# Mutations in a minibinder directed at QueH

A phenylalanine flanked by arginines and tyrosines marks a largely helical site on the target, the epoxyqueuosine reductase QueH from Actinomycetota. The binder is a 64-residue miniprotein. All structures and effects described here are predictions from a structural model, and none has been verified by experiment.

Target sequence: MPSILLHTCCAPCLIYPLALLEERGLVVTPFFYNPNIHPFREYRARYFAVVDYCDEHGLSLKVGSYEMERFLASVGVIEPPERCARCFALRLSRAAAEARAHGIASFTTTLLVSPHQNQQLIREAGEAAAAEHGVRFVFEDMTSGYREATEKSREAGMYRQGYCGCVYSEKERYQKSDPPRR

Starting binder sequence: MSLHQFFRKIADRFSEEESYGFFVFMEYYEKYGENWEEALKELEEMGLYSEEFLQELKDYMESQ

Predicted complex (target, then binder):
């Protein structure tokens, strides 16, 4: 059966892409690599939530190293959207490399389910990673599944996140985006 | 046991610093070409982790 590597940002984000890909007859290999998540206690919470979900669904989860310093070096103090573009590039380049290393010809990402993420930036990062590593990035706007995934994750009592995982996005959650005056 | 089950065991039994130490170990392990003995030596030389934690890492890697 054909397989696909699914870069996995969190457990709620798995719900819709997993169902979609399995309906297409694909064997899904989830890959958790998220050096952007801070602090370590948040990383651990998301990691175990993904492990629990994968165990429940009989999935063989692959995990990359935390590599928090690589995230910081890659993004520095850069503002969005460039910061998020670099974050996507870091994560999706490693996902493409992982797919290649395991003889998996295609990969995609749970990032595509979120209406809060830039689809074009994800596509650009995924296609660049695919070209670099000789695999295929499967782009699809999956945001139509966001509400169902949110409802199912809440009903299941999954670990709930309030930000994308990085310290900059946490800070921005508590600040206004525009100056109040000139 | 799987790596995930082992890490859950570590997280349940040891300090938060030692939970992070597991990921420090895994980063050295990758850096040394999957050489866990060199990775363990790095952690031992840091002097930050209990002998019990270091022994758990050793026992797990030897069981693989």
């Amino acid at each position: 059966m054909p397989s696909i590597l699914l870069h996995t940002c969190c457990a709620p984000c798995l719900i819709y892409p997993l169902a979609l890909l399995e309906e297409r007859g694909l064997v899904v290999t989830p890959f958790f690599y998220n050096p952007n998540i801070h602090p370590f206690r948040e990383y651990r919470a998301r990691y175990f939530a993904v492990v629990d979900y994968c165990d429940e669904h009989g999935l063989s989860l692959k995990v990359g190293s935390y590599e928090m310093e690589r995230f910081l070096a890659s993004v520095g103090v850069i503002e969005p959207p460039e910061r998020c573009a670099r974050c996507f590039a870091l994560r999706l380049s490693r996902a493409a490399a992982e797919a290649r290393a395991h003889g998996i010809a295609s990969f995609t990402t749970t990032l595509l389910v979120s209406p809060h993420q830039n689809q074009q930036l994800i596509r650009e990062a995924g296609e660049a990673a695919a070209a670099e590593h000789g695999v295929r990035f499967v782009f699809e706007d999956m945001t139509s599944g966001y509400r169902e995934a949110t409802e199912k994750s809440r009903e299941a009592g999954m670990y709930r996140q309030g930000y994308c995982g990085c310290v900059y996005s946490e800070k921005e959650r508590y600040q206004k985006s525009d100056p109040p005056r000139r | 046991m799987s790596l995930h089950q082992f890490f859950r065991k570590i997280a349940d039994r040891f300090s938060e610093e030692e939970s992070y130490g597991f990921f420090v170990f895994m980063e050295y392990y990758e850096k040394y070409g999957e050489n866990w003995e060199e990775a363990l030596k790095e952690l031992e030389e840091m002097g930050l982790y209990s002998e019990e934690f270091l022994q758990e890492l050793k026992d797990y890697m030897e069981s693989q």

Each variant makes one mutation in the best design so far, initially the starting binder, which the model cannot place reliably on QueH.

Variant 1. E30A removes a negative charge from the binder's second helix, where Glu30 has no assignable contacts. Predicted binding is essentially unchanged. The placement remains uncertain, and the mutation is not kept.

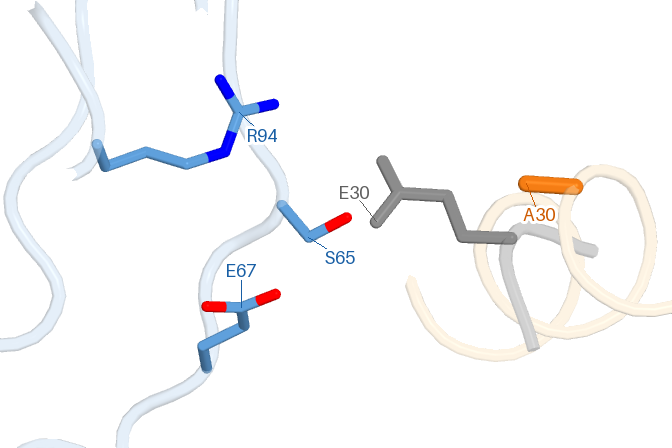
E30A near target Ser65, Glu67 and Arg94, with the old side chain gray, the new one orange and target residues blue. Dashes in these pictures mark polar contacts in a single prediction; a bond that most other predictions lack is treated as absent in the text.

Variant 2. E16S shortens and neutralizes another second-helix glutamate, whose partners are also undefined. The variant ranks about level with the start. No clear binding mode emerges, and Glu16 stays.

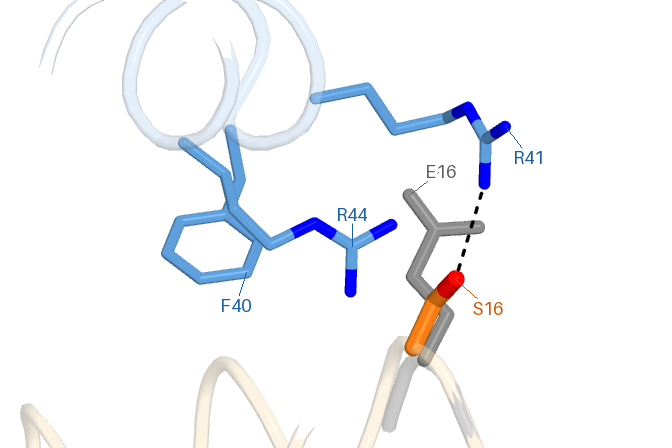
E16S near target Phe40, Arg41 and Arg44.

Variant 3. E30S replaces the still unplaced Glu30 with a small polar residue. The prediction hardly moves. As with alanine, removing this charge appears insufficient to establish an interface.

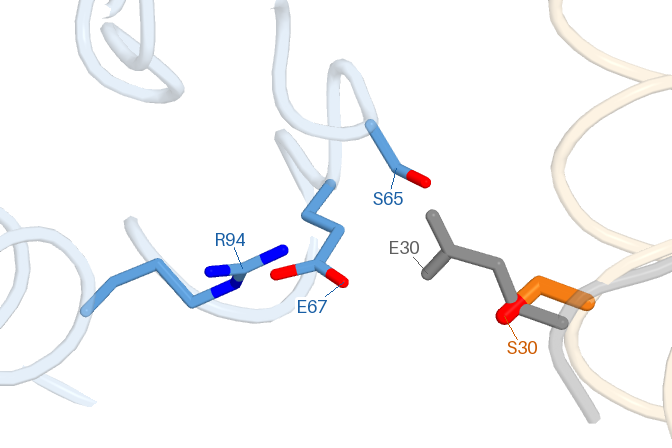
E30S near target Ser65, Glu67 and Arg94.

Variant 4. F23I exchanges a second-helix aromatic ring, without defined contacts, for a branched aliphatic group. The variant ranks better and becomes the best design so far. The binder now has a defined position, with Ile23 against target Phe40 and Tyr66. The smaller side chain probably fits these rings more easily.

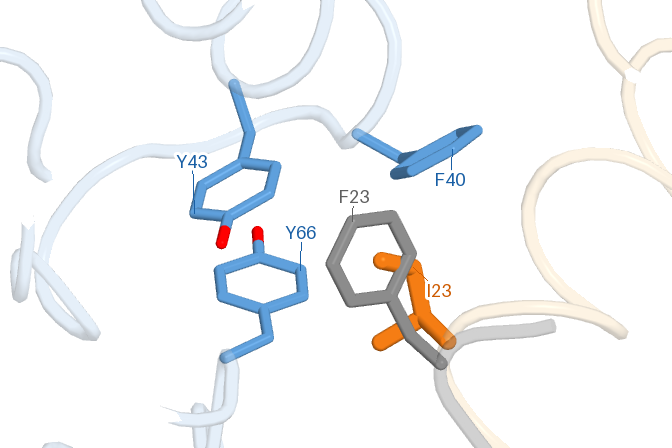
F23I near target Phe40, Tyr43 and Tyr66.

Variant 5. Y20E puts a carboxylate one helical turn from Ile23, where binder Tyr20 also rests on target Phe40 and Tyr66. Predicted binding is reduced relative to the F23I design. The placement becomes unreliable, plausibly because a charged group substitutes poorly for aromatic packing.

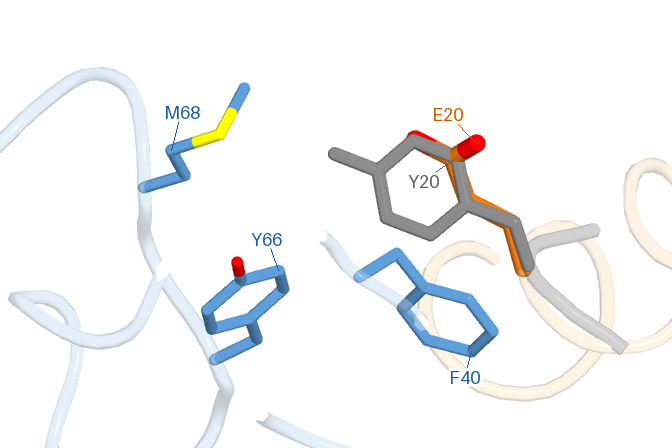
Y20E near target Phe40, Tyr66 and Met68.

Variant 6. E30Q neutralizes binder Glu30, which now hydrogen-bonds to target Ser65 and lies near the similarly charged target Glu67. The ranking is about the same, and Glu30 is retained. Glutamine preserves the hydrogen bond, so relieving the repulsion seems to bring little net benefit.

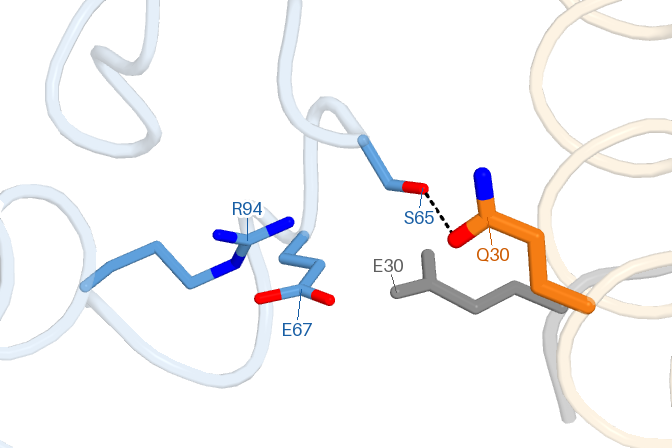
E30Q near target Ser65, Glu67 and Arg94.

Variant 7. Y20T replaces the binder ring that contacts target Phe40 and Tyr66 with a short, hydroxyl-bearing side chain. The variant comes out far behind in the prediction and has no dependable placement. Threonine probably lacks the necessary reach, and its branching near the backbone is unfavorable in helices.

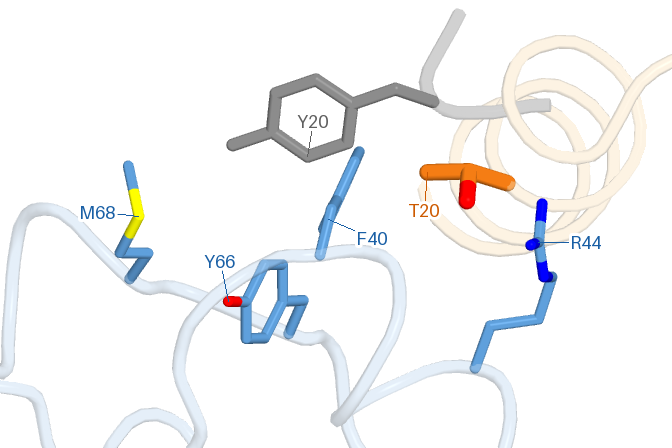
Y20T near target Phe40, Arg44, Tyr66 and Met68.

Variant 8. E27R reverses the charge of second-helix Glu27, which hydrogen-bonds to the backbone of target Glu67 and sits near target Glu69. By the model, this variant is less likely to bind. Its position is unresolved, but losing the hydrogen-bond acceptor may outweigh any attraction to Glu69.

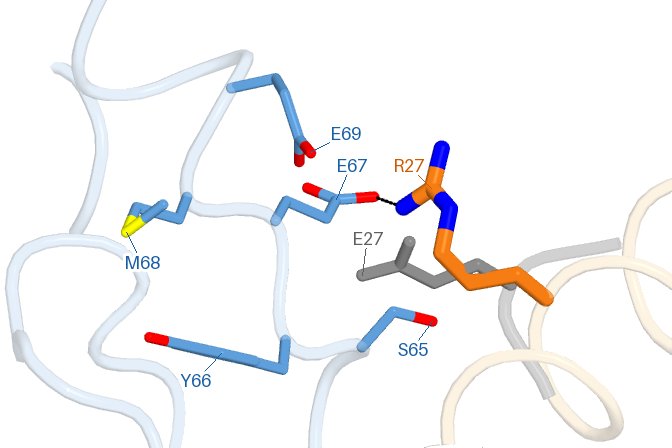
E27R beside the target stretch from Ser65 to Glu69.

Variant 9. R8N shortens Arg8 on the binder's first helix, which lies against target Phe48 and forms a salt bridge with target Asp52. Predicted binding is sharply reduced, and the model no longer settles on an interface. Asparagine presumably lacks both the length for packing and the charge for pairing.

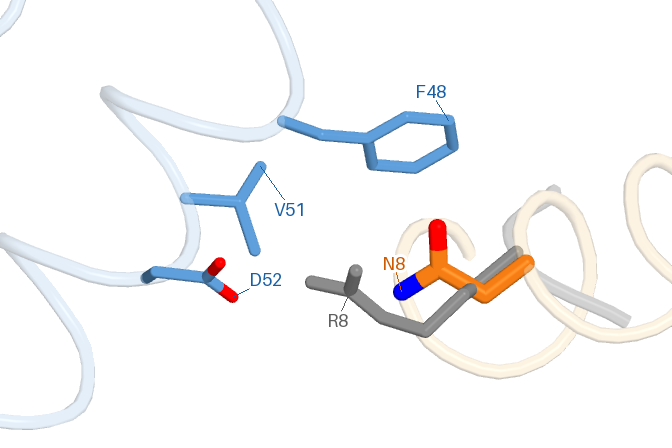
R8N, overlaid on the earlier design's pose, near target Phe48, Val51 and Asp52.

Variant 10. E27Y introduces an aromatic ring where binder Glu27 bonds to the backbone of target Glu67. The variant ranks far worse, with no reliable docking. Both arginine and tyrosine remove the like-charge pairing with target Glu69, suggesting that the carboxylate's backbone bond matters more than that repulsion.

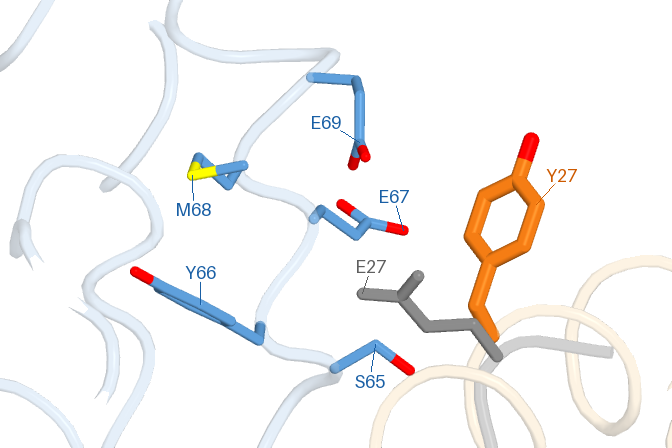
E27Y beside the target stretch from Ser65 to Glu69.

Variant 11. Y20I places an aliphatic side chain where binder Tyr20 meets target Phe40 and Tyr66. The variant is predicted to bind more weakly, and its contacts cannot be assigned. Hydrophobicity alone appears insufficient here, although isoleucine suits position 23 against the same rings.

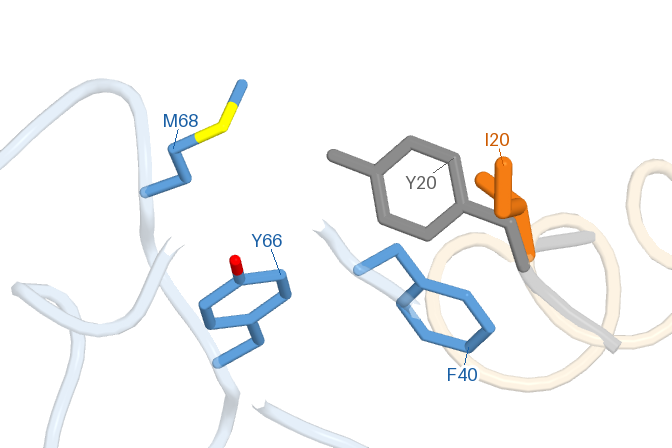
Y20I near target Phe40, Tyr66 and Met68.

Variant 12. I23Y puts a ring back where binder Ile23 touches target Phe40 and Tyr66. It comes out behind in the prediction. Tyrosine, like the original phenylalanine, leaves the binder without a clear placement, consistent with limited room at this position.

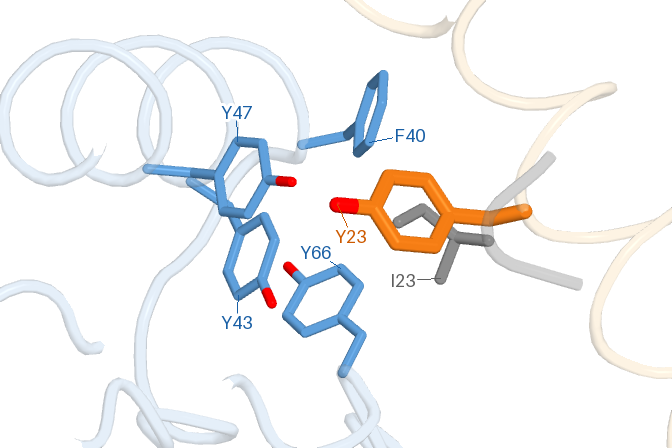
I23Y near target Phe40, Tyr43, Tyr47 and Tyr66.

Variant 13. A11S adds a hydroxyl to first-helix Ala11, which contacts target Phe48. Predicted binding is improved, and the mutation joins F23I in the best design so far. Ser11 keeps that contact, while binder Glu16 gains packing against target Arg41. A small shift of the binder may be responsible, as the local contacts do not explain the gain.

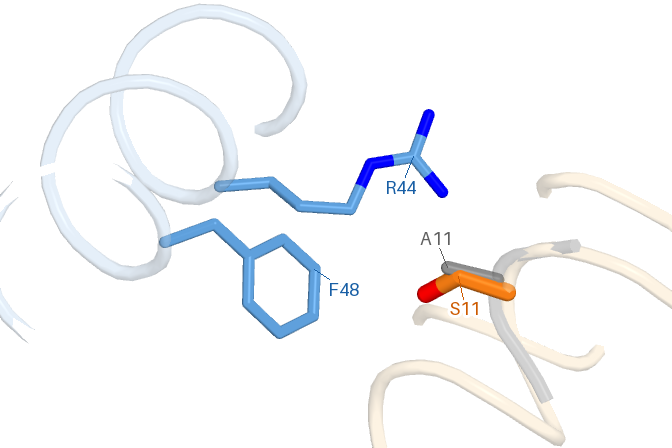
A11S near target Arg44 and Phe48.

Variant 14. H4V replaces first-helix His4, which nestles among target Tyr47, Val51, Leu61 and Val63 and hydrogen-bonds to Tyr47 and the Leu61 backbone. The variant is far less likely to bind, by the model. Its placement is uncertain, perhaps because valine's side chain fills less space and cannot form hydrogen bonds.

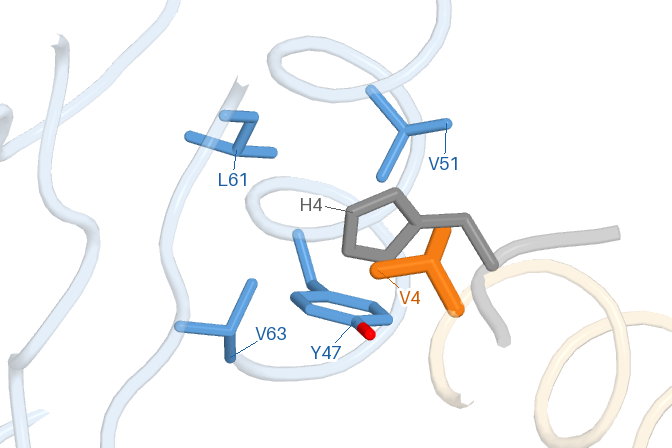
H4V near target Tyr47, Val51, Leu61 and Val63.

Variant 15. Y20V substitutes a small hydrophobic residue for the binder tyrosine spanning target Phe40 and Tyr66. It ranks worse. Val20 reaches Phe40 but not Tyr66, and binder Glu16 loses its own contact with Phe40. Together, the substitutions at position 20 suggest that a large ring is needed to cover this surface.

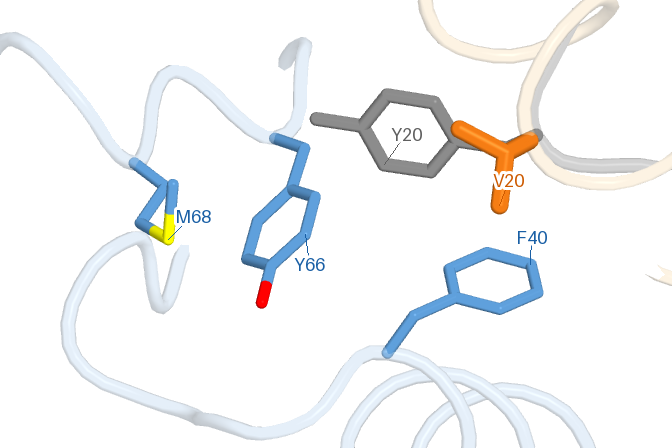
Y20V near target Phe40, Tyr66 and Met68.

Variant 16. F7Y adds a hydroxyl to first-helix Phe7, which is surrounded by target Phe40, Arg44, Tyr47 and Phe48. The variant is predicted to bind much more weakly, and no dependable interface remains. The hydroxyl may crowd this space or be buried without a partner.

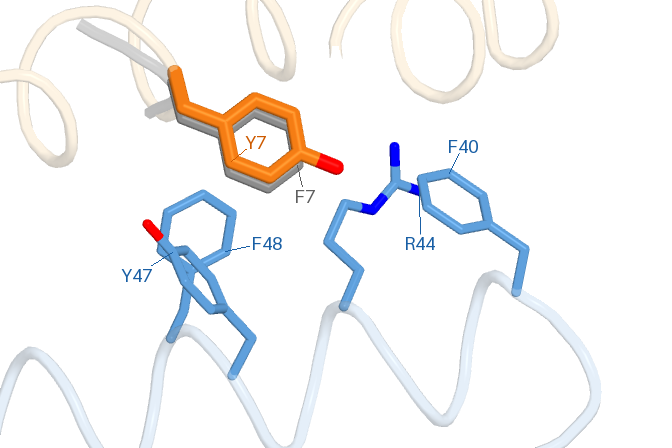
F7Y near target Phe40, Arg44, Tyr47 and Phe48.

Variant 17. E16R reverses the charge of binder Glu16, which touches target Phe40 and Arg41 and forms a salt bridge with the latter. The variant falls far behind in the prediction and cannot be placed reliably. Repulsion from target Arg41 and Arg44 is a likely cause. E16S, by contrast, was made in a design with no defined interface to lose.

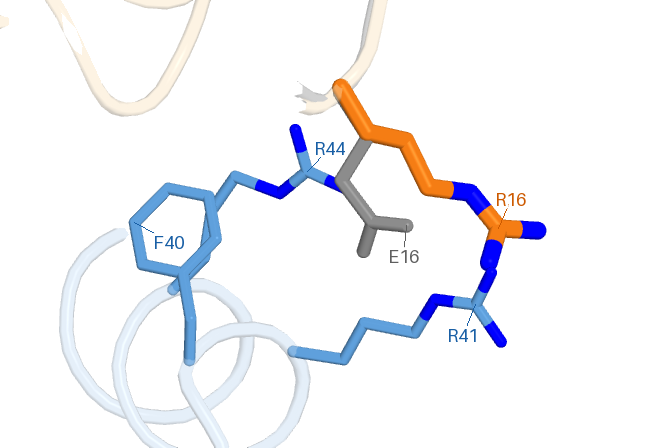
E16R, overlaid on the earlier design's pose, near target Phe40, Arg41 and Arg44.

Variant 18. S19N lengthens second-helix Ser19, which touches target Phe40 and hydrogen-bonds to target Arg44. The variant is predicted to bind much more tightly, and the mutation is kept. Asn19 retains both interactions and also packs against Arg44. Elsewhere, binder Gln5 gains a hydrogen bond to target Asp55, and binder Arg8 and Phe22 gain packing against target Asp52 and Phe48, respectively. Binder His4 loses its contacts with target Leu61, and binder Phe7 leaves target Phe40. The gain may therefore reflect a reseating of both helices.

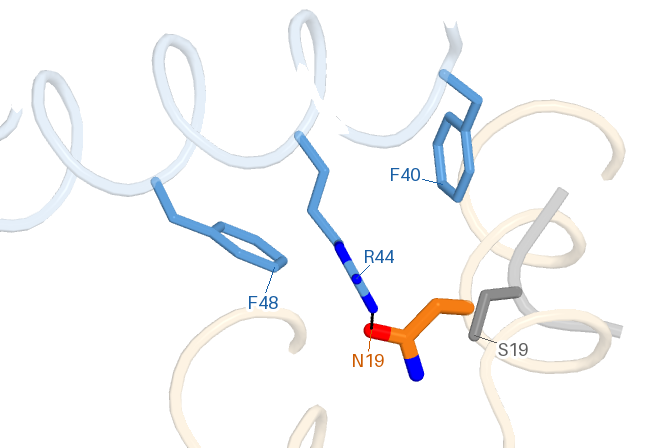
S19N near target Phe40, Arg44 and Phe48.

The best design overall carries F23I, A11S and S19N. It ranks far better than the start and has a confidently predicted interface.

Final binder sequence: MSLHQFFRKISDRFSEEENYGFIVFMEYYEKYGENWEEALKELEEMGLYSEEFLQELKDYMESQ

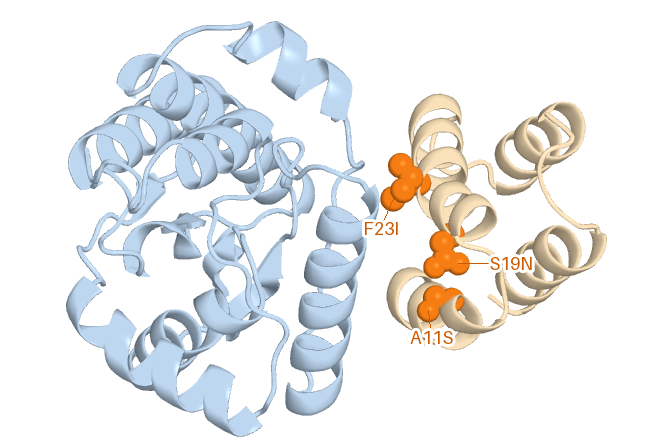
The final complex, with the target pale blue, the binder pale orange and the side chains changed by F23I, A11S and S19N as orange spheres.

The predictions favor a binder that covers the aromatic residues of QueH with closely matched side chains. Target Phe40 and Tyr66 are best served by a large ring at binder position 20 and a compact aliphatic residue at 23. Target Phe48 is covered by binder Phe7, Arg8, Ser11 and Phe22.

Around this core, the favored polar groups are an acid at 16 for target Arg41 and Arg44, an amide at 19 for Arg44, a long cation at 8 for target Asp52, and histidine at 4 for target Tyr47. Glutamate is also preferred at 27, although its backbone bond is not among the final contacts. Binder Glu30 ends up paired with target Ser65 and Arg94, but mutating it has little effect in earlier designs. The predictions argue against smaller, nonaromatic residues at 20, rings at 23, a hydroxyl on the ring at 7, positive charge at 16, arginine or tyrosine at 27, and shorter side chains that give up the polar contacts at 4 and 8.